Fitting a minibinder to a TetR family regulator from Paenibacillus

This site posed a problem of mixed chemistry: its mostly helical surface placed aliphatic and aromatic side chains right beside amides and charges. A binder had to cover the greasy parts without leaving polar groups buried and unpaired.

The target was a bacterial TetR family regulatory protein from Paenibacillus: MKNEKLNTKDVILNTATWLFAKHGYHGTGLNQIIKESGAPKGSLYYYFPKGKEELAIACVKLTQSNLQSKLQELMSRFAKPQDFLRAFILNIADRMDGFGTDKFVPFGFWAAAETSSVSDSLRDACQAALAEWKDTLSNKLVDTGITKERAVEMAEISVCLIEGATIMSVVERNSRAMRRAAKHISAILEE

The starting design was a 65-residue minibinder: MVKEVLKKMRKAIKRIEKGGSSREFIRLYKKFQSLNYTEEDYKEFLKLLKEFAKVVKRRRRRRRR

Predicted structure:
Amino acid sequence: MKNEKLNTKDVILNTATWLFAKHGYHGTGLNQIIKESGAPKGSLYYYFPKGKEELAIACVKLTQSNLQSKLQELMSRFAKPQDFLRAFILNIADRMDGFGTDKFVPFGFWAAAETSSVSDSLRDACQAALAEWKDTLSNKLVDTGITKERAVEMAEISVCLIEGATIMSVVERNSRAMRRAAKHISAILEE
Amino acid sequence: MVKEVLKKMRKAIKRIEKGGSSREFIRLYKKFQSLNYTEEDYKEFLKLLKEFAKVVKRRRRRRRR
């Protein structure tokens, strides 16, 4: 029953996640991933037999899992929704600044935007990741005493704001829009 | 704190080479993912992950013999 392993699959997965974040889905090739990971070509196809699309789906899931963990950490530190959402948005802004905003491409966004006409599976994976994110937010909001209906609305508005601020930050090549979103999240959620 | 996690990951690889458990490295891998790392930090993380994978593969081969 102990299944926590790290191996060549994880090297490939983490390398691909990084390259997709830097260059986007279409800007990243399997040959580049093989080269950068140092993994044998056979290993990539062994773990991801459907190739780039399957690997990209796994990268979306890894990215979502990391986002989820950070959100849950902040929810345990801050009781009020405005506080943990502000902290979460600021965390994203800080991460953008750490990579240099001209090099940070949020993979969830790029996967959905780049591939919506060519990969139903990748679009479905991005939808599932966003849904899980919204569910985590809405469930926590209900725990703070907000009605289910309001919590669902607040979660959706928050995700929309974060995604919109991400797009603006990428285009503007700075984290200003993200930091403005953090500053104003509590007012937006209250009305 | 990111630099400290990376240093501990390197030490954990050396312990694994000497017969130690992979458990500490796996814990640090998960911790790194939650931190606000830079591009430079992530490149080092990938290097350590590659080293880990090689060490585990070599140990698995020796145990089968």

Every structure and effect described here was computed, and none was measured. Each mutant was made from the working design, meaning the best binder up to that point, and compared with it. All mutations were in the binder.

The p.Phe25Ser, p.Ala53Gln variant was predicted to lose much of its affinity. Phe25, in helix 2, had rested against target Leu6, while Ala53, in helix 3, only grazed target Asn7, Thr8 and Val11. The mutant could not be placed reliably on the target, so its new contacts were unknown. Losing an aromatic cover or crowding position 53 could each have been responsible.

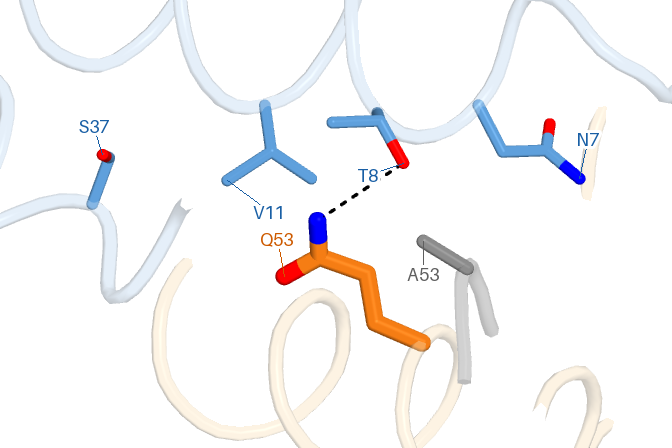
The p.Ala53Gln mutation near target Asn7, Thr8, Val11 and Ser37, with the old side chain gray, the new one orange and target residues blue. Dashes in these pictures mark polar contacts in a single prediction; the description keeps to bonds found in a majority of the models.

With p.Gln33Ala, the modelled association seemed to deteriorate sharply. Gln33, in helix 2, had hydrogen-bonded to target Asn14 and Asn66. Alanine made only a backbone hydrogen bond to target Arg95, and binder Tyr29 stopped packing against Asn14. A methyl group presumably could not replace the reach and polarity of the amide.

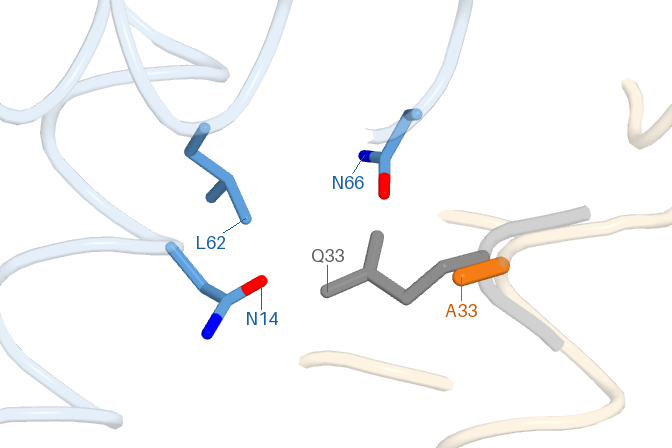
The p.Gln33Ala mutation with target Asn14, Leu62 and Asn66.

By prediction, p.Met1Gly likely made the binder neither tighter nor looser. Neither residue at this terminal position had a lasting contact with the target, and the working design kept its methionine.

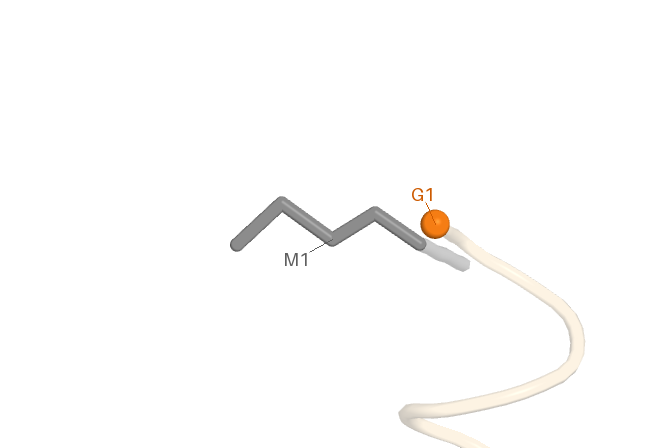
The p.Met1Gly mutation, with no target residue near enough to draw.

Our model estimated that p.Tyr29Leu with p.Gln33Leu greatly diminished binding. Tyr29, in helix 2, had lain against target Leu6 and Asn14 and, like Gln33, hydrogen-bonded to Asn14. No trustworthy complex emerged. Leucines cannot pair with an amide through their side chains, a plausible cause, although the two mutations could not be separated.

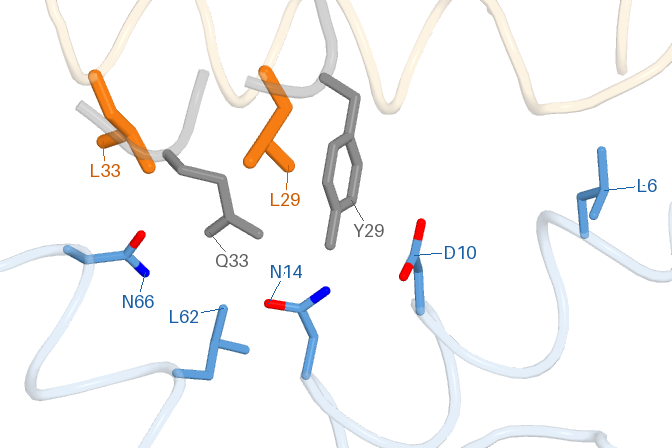
The p.Tyr29Leu and p.Gln33Leu mutations with target Leu6, Asp10, Asn14, Leu62 and Asn66.

The p.Tyr37Leu variant lost affinity in the prediction. Tyr37, in the loop between helices 2 and 3, had hydrogen-bonded to target Arg95, whereas leucine merely brushed Arg95, Gly98 and Phe99. Binder Glu39 and Lys43 also lost their packing against target Phe99 and Trp18, respectively, suggesting that the tyrosine helped seat its neighbors.

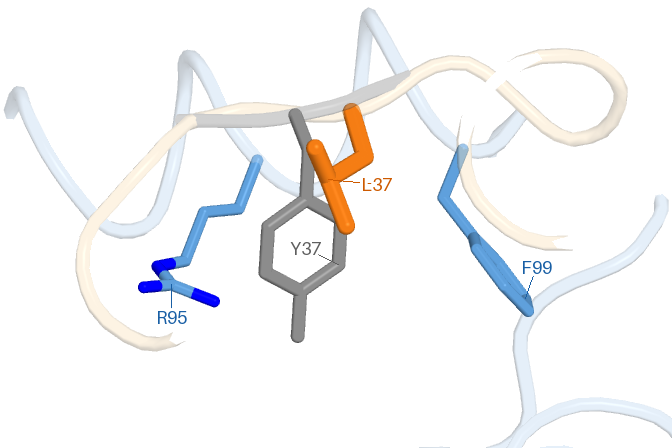
The p.Tyr37Leu mutation with target Arg95 and Phe99.

With p.Tyr42Ser, the computed association seemed to deteriorate badly. Tyr42, in helix 3, had packed against target Trp18 and hydrogen-bonded to Asn14, including its backbone. The mutant had no dependable binding geometry. Serine retained a hydroxyl, but was probably too short to deliver it to Asn14 or to cover the indole.

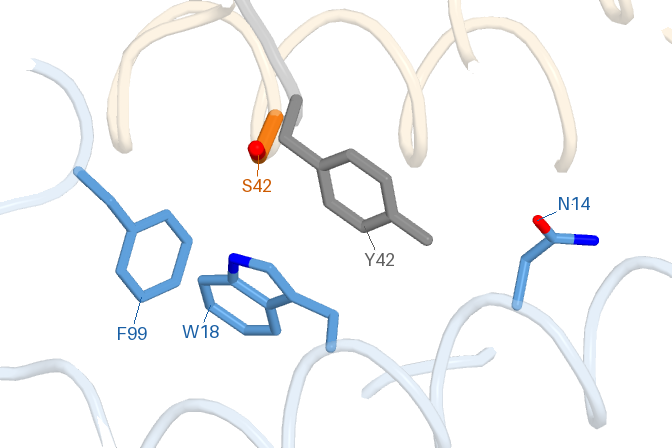
The p.Tyr42Ser mutation with target Asn14, Trp18 and Phe99.

The p.Glu39Asp mutation likely made a tighter binder, according to the prediction. Glu39, early in helix 3, had touched target Trp18 and Phe99 and formed salt bridges with Lys22 and Lys103. Aspartate gave up Phe99 and Lys103, kept the other contacts, and added a hydrogen bond to Trp18. The shorter chain apparently set its carboxylate where it could serve both the indole NH and Lys22. This mutant became the working design.

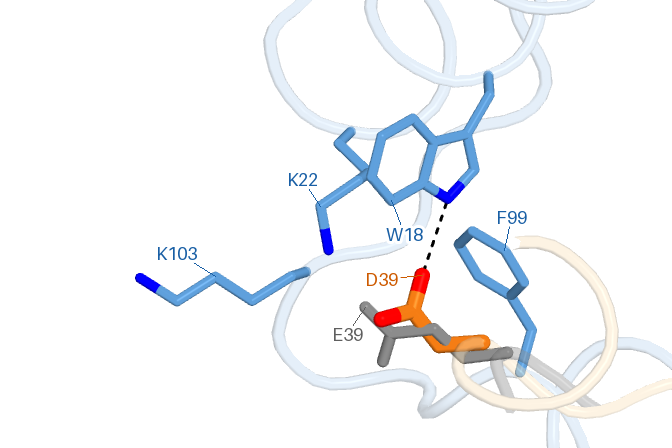
The p.Glu39Asp mutation with target Trp18, Lys22, Phe99 and Lys103.

Our model estimated that p.Phe52Tyr boosted binding. Both rings packed against target Leu6 from helix 3, and the hydroxyl found no steady partner on the target. Elsewhere, binder Asp39 lost its packing on Trp18, and binder Arg60 approached the like-charged target Lys5. These contacts did not explain the gain. Tyr52 was carried forward.

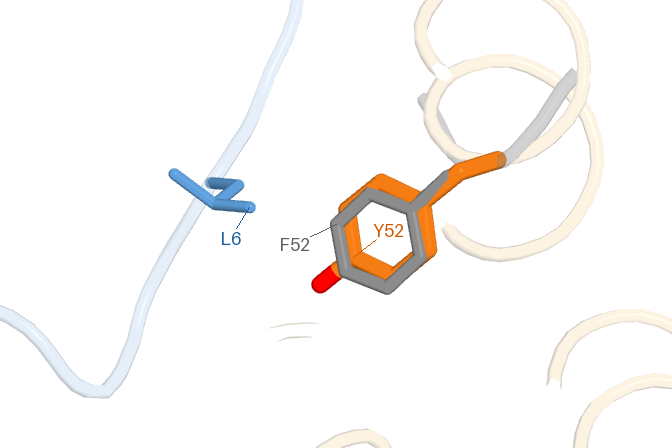
The p.Phe52Tyr mutation with target Leu6.

The p.Leu49Asn variant suffered a large loss of predicted affinity. Leu49, in helix 3, had nestled against target Val11 and Asn14, but asparagine held no stable contact. Some packing appeared elsewhere, yet binder Tyr42 lost a hydrogen bond to Asn14, Gln33 lost its bond to Asn66, and Phe45 came away from Asn14. A small polar group seemed a poor filler here, even beside a target amide.

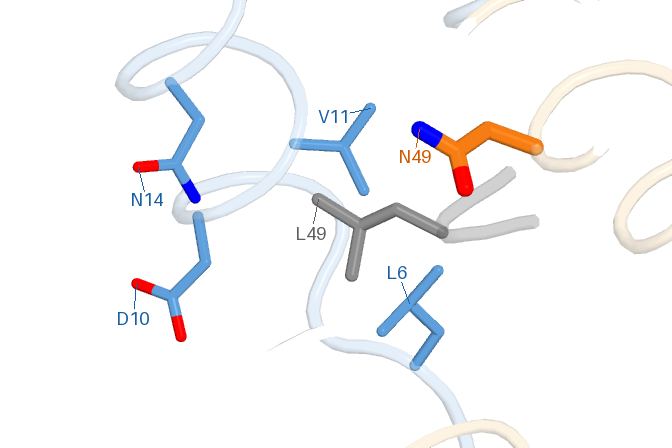
The p.Leu49Asn mutation with target Leu6, Asp10, Val11 and Asn14.

With p.Ile26Asn and p.Leu49Ile together, the modelled association seemed far weaker. Ile26, in helix 2, had packed against target Glu4 and Leu6, which asparagine hardly reached. Ile49 preserved the contacts with Val11 and Asn14, while binder Gln33 lost its bond to Asn66. The missing hydrocarbon at position 26 was the more visible change, but isoleucine's different branching at 49 could also have mattered.

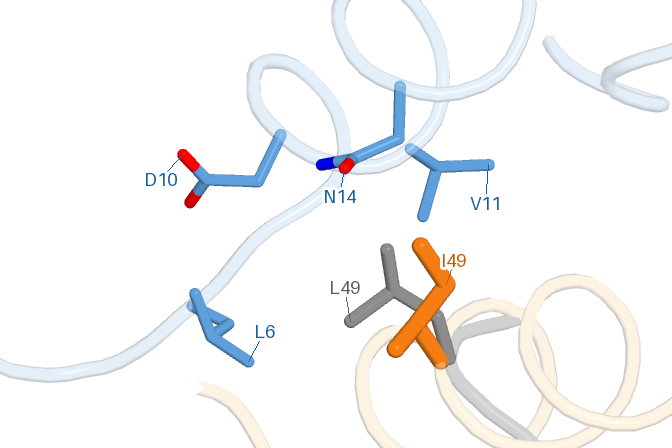
The p.Leu49Ile mutation with target Leu6, Asp10, Val11 and Asn14.

The combination of p.Ser34Leu and p.Ala53Val likely made the binder tighter, by prediction. At the end of helix 2, Leu34 kept serine's backbone hydrogen bond to target Lys70, added another to Arg95, and packed against Asn66 and Ser69. Val53 settled onto target Asn7 and Val11, which alanine had scarcely touched. Binder Leu49 and Lys50 gained packing on Leu6 and Val11, respectively, although Gln33 released Asn66. Fuller surface coverage probably helped, but neither mutation could be credited alone. Both entered the working design.

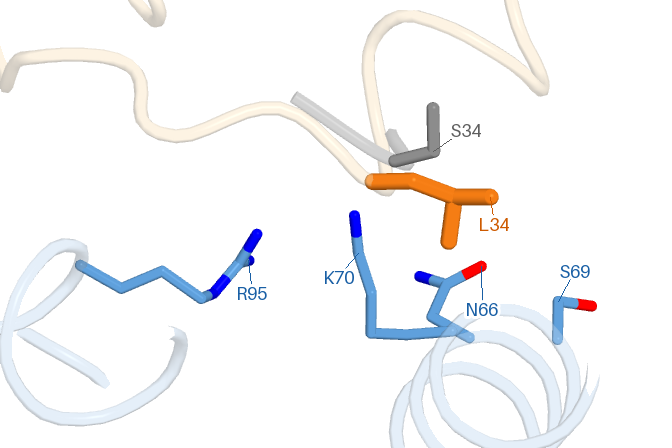
The p.Ser34Leu mutation with target Asn66, Ser69, Lys70 and Arg95.

Our model estimated that p.Asn36Tyr with p.Lys50Met diminished binding severely. In the loop, Tyr36 still lay against target Asp94 and Arg95 but lacked asparagine's hydrogen bond to Asn91. Met50 kept Val11, traded Ser37 for Ala39, and lost lysine's hydrogen bond to the backbone of target Glu36. Binder Leu34, Tyr37 and Leu49 also shed contacts. Either lost polar pairing might have contributed.

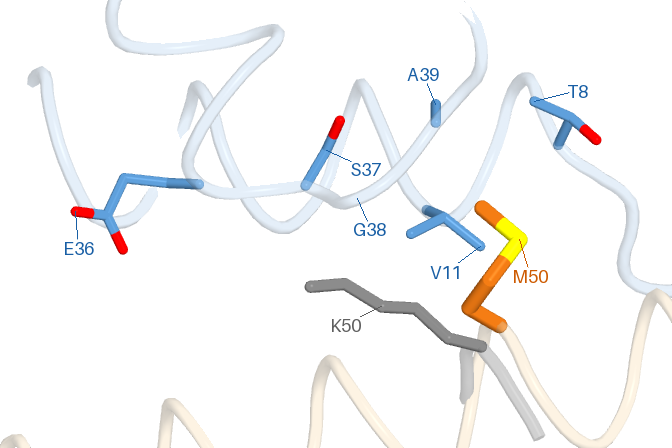
The p.Lys50Met mutation with target Thr8, Val11, Glu36, Ser37, Gly38 and Ala39.

The p.Lys30Ala, p.Tyr42Phe variant was computed to lose affinity. Lys30, in helix 2, had once formed a salt bridge with target Glu4 but by now only skimmed it, and alanine made no lasting contact. Phe42 packed against target Asn14 and Trp18 without tyrosine's hydrogen bonds, and binder Tyr37 lost its bond to Arg95. The missing hydroxyl was the likelier cause, though it was not tested alone.

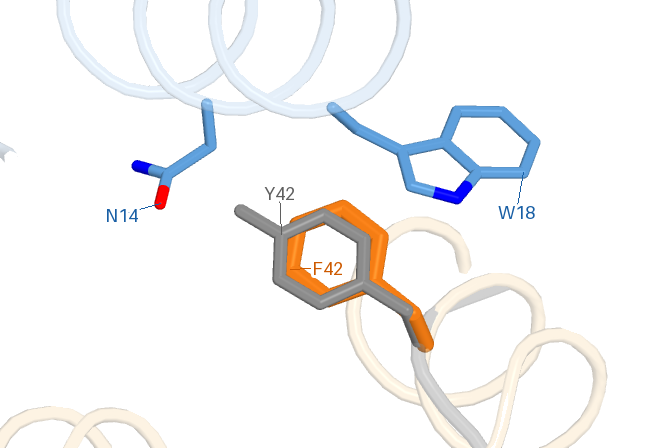
The p.Tyr42Phe mutation with target Asn14 and Trp18.

With p.Asn36Ile and p.Phe45Asn, the predicted association seemed to deteriorate. Ile36, like tyrosine before it, touched target Asp94 and Arg95 without bonding to Asn91. In helix 3, Asn45 abandoned the phenyl ring's contact with target Asn14. Binder Tyr29 and Gln33 also lost interactions with Asn14, and Leu34 left Asn66. Phe45 may have braced the cluster around Asn14, but the paired mutation left that uncertain.

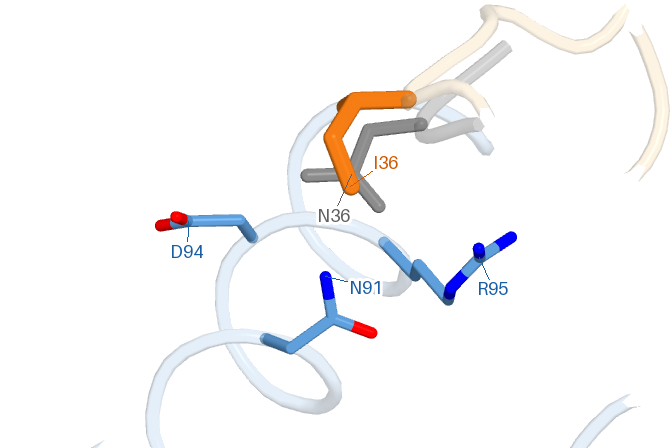
The p.Asn36Ile mutation with target Asn91, Asp94 and Arg95.

In the model, p.Val53Tyr likely made a much looser binder. Tyrosine kept target Asn7 and gained packing and a hydrogen bond with Thr8, but lost Val11, while binder Leu49 came off Leu6. The large ring probably disturbed the close hydrophobic fit by more than its hydrogen bond repaid.

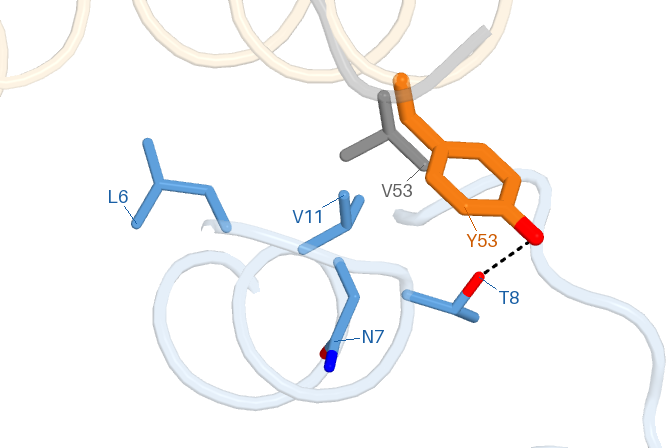
The p.Val53Tyr mutation with target Leu6, Asn7, Thr8 and Val11.

Our model estimated that p.Leu34Gln did not appreciably change binding. In place of leucine's packing on target Asn66 and Ser69 and its backbone bonds, glutamine hydrogen-bonded to the backbone of Asn66 and Lys70. This position apparently accepted either chemistry, and the working design retained leucine.

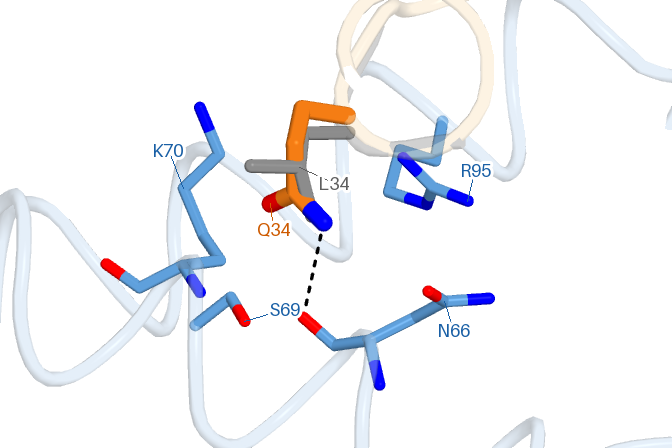
The p.Leu34Gln mutation with target Asn66, Ser69, Lys70 and Arg95.

The best design overall carried p.Ser34Leu, p.Glu39Asp, p.Phe52Tyr and p.Ala53Val. It had a confidently modelled interface and was predicted to bind far better than the start.

Its sequence was: MVKEVLKKMRKAIKRIEKGGSSREFIRLYKKFQLLNYTDEDYKEFLKLLKEYVKVVKRRRRRRRR

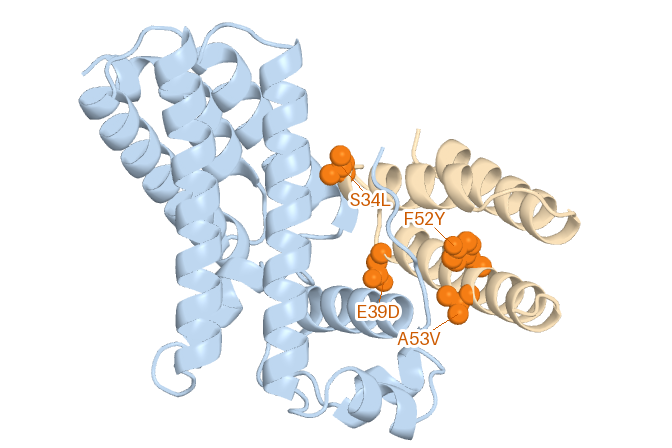
The final complex, with the target pale blue, the binder pale orange and side chains that differ from the start as orange spheres.

The predictions favored a binder that surrounded target Asn14 with both packing and hydrogen bonds. Binder Tyr29, Gln33 and Tyr42 supplied the polar partners, while Phe45, Leu46 and Leu49 closed in around them. Shortening Gln33 or Tyr42, or making Leu49 polar, was especially costly. Target Trp18 and Lys22 were better served by a short acid at binder position 39.

Around target Leu6 and Val11, the predictions favored hydrophobic cover from Phe25, Ile26, Leu49, Tyr52 and a compact Val53, with a bulky ring at 53 to be avoided. Along target Asn91 and Arg95, they favored the hydrogen bonds of binder Asn36 and Tyr37, and Lys50 offered another to the backbone of target Glu36. The evidence for positions 25, 26, 29, 36, 45 and 50 came only from paired mutations, and Leu46 was never varied. Position 34 took leucine or glutamine, but elsewhere the predictions generally went against trading a paired polar group for hydrocarbon, or a packed hydrophobic side chain for a small polar one.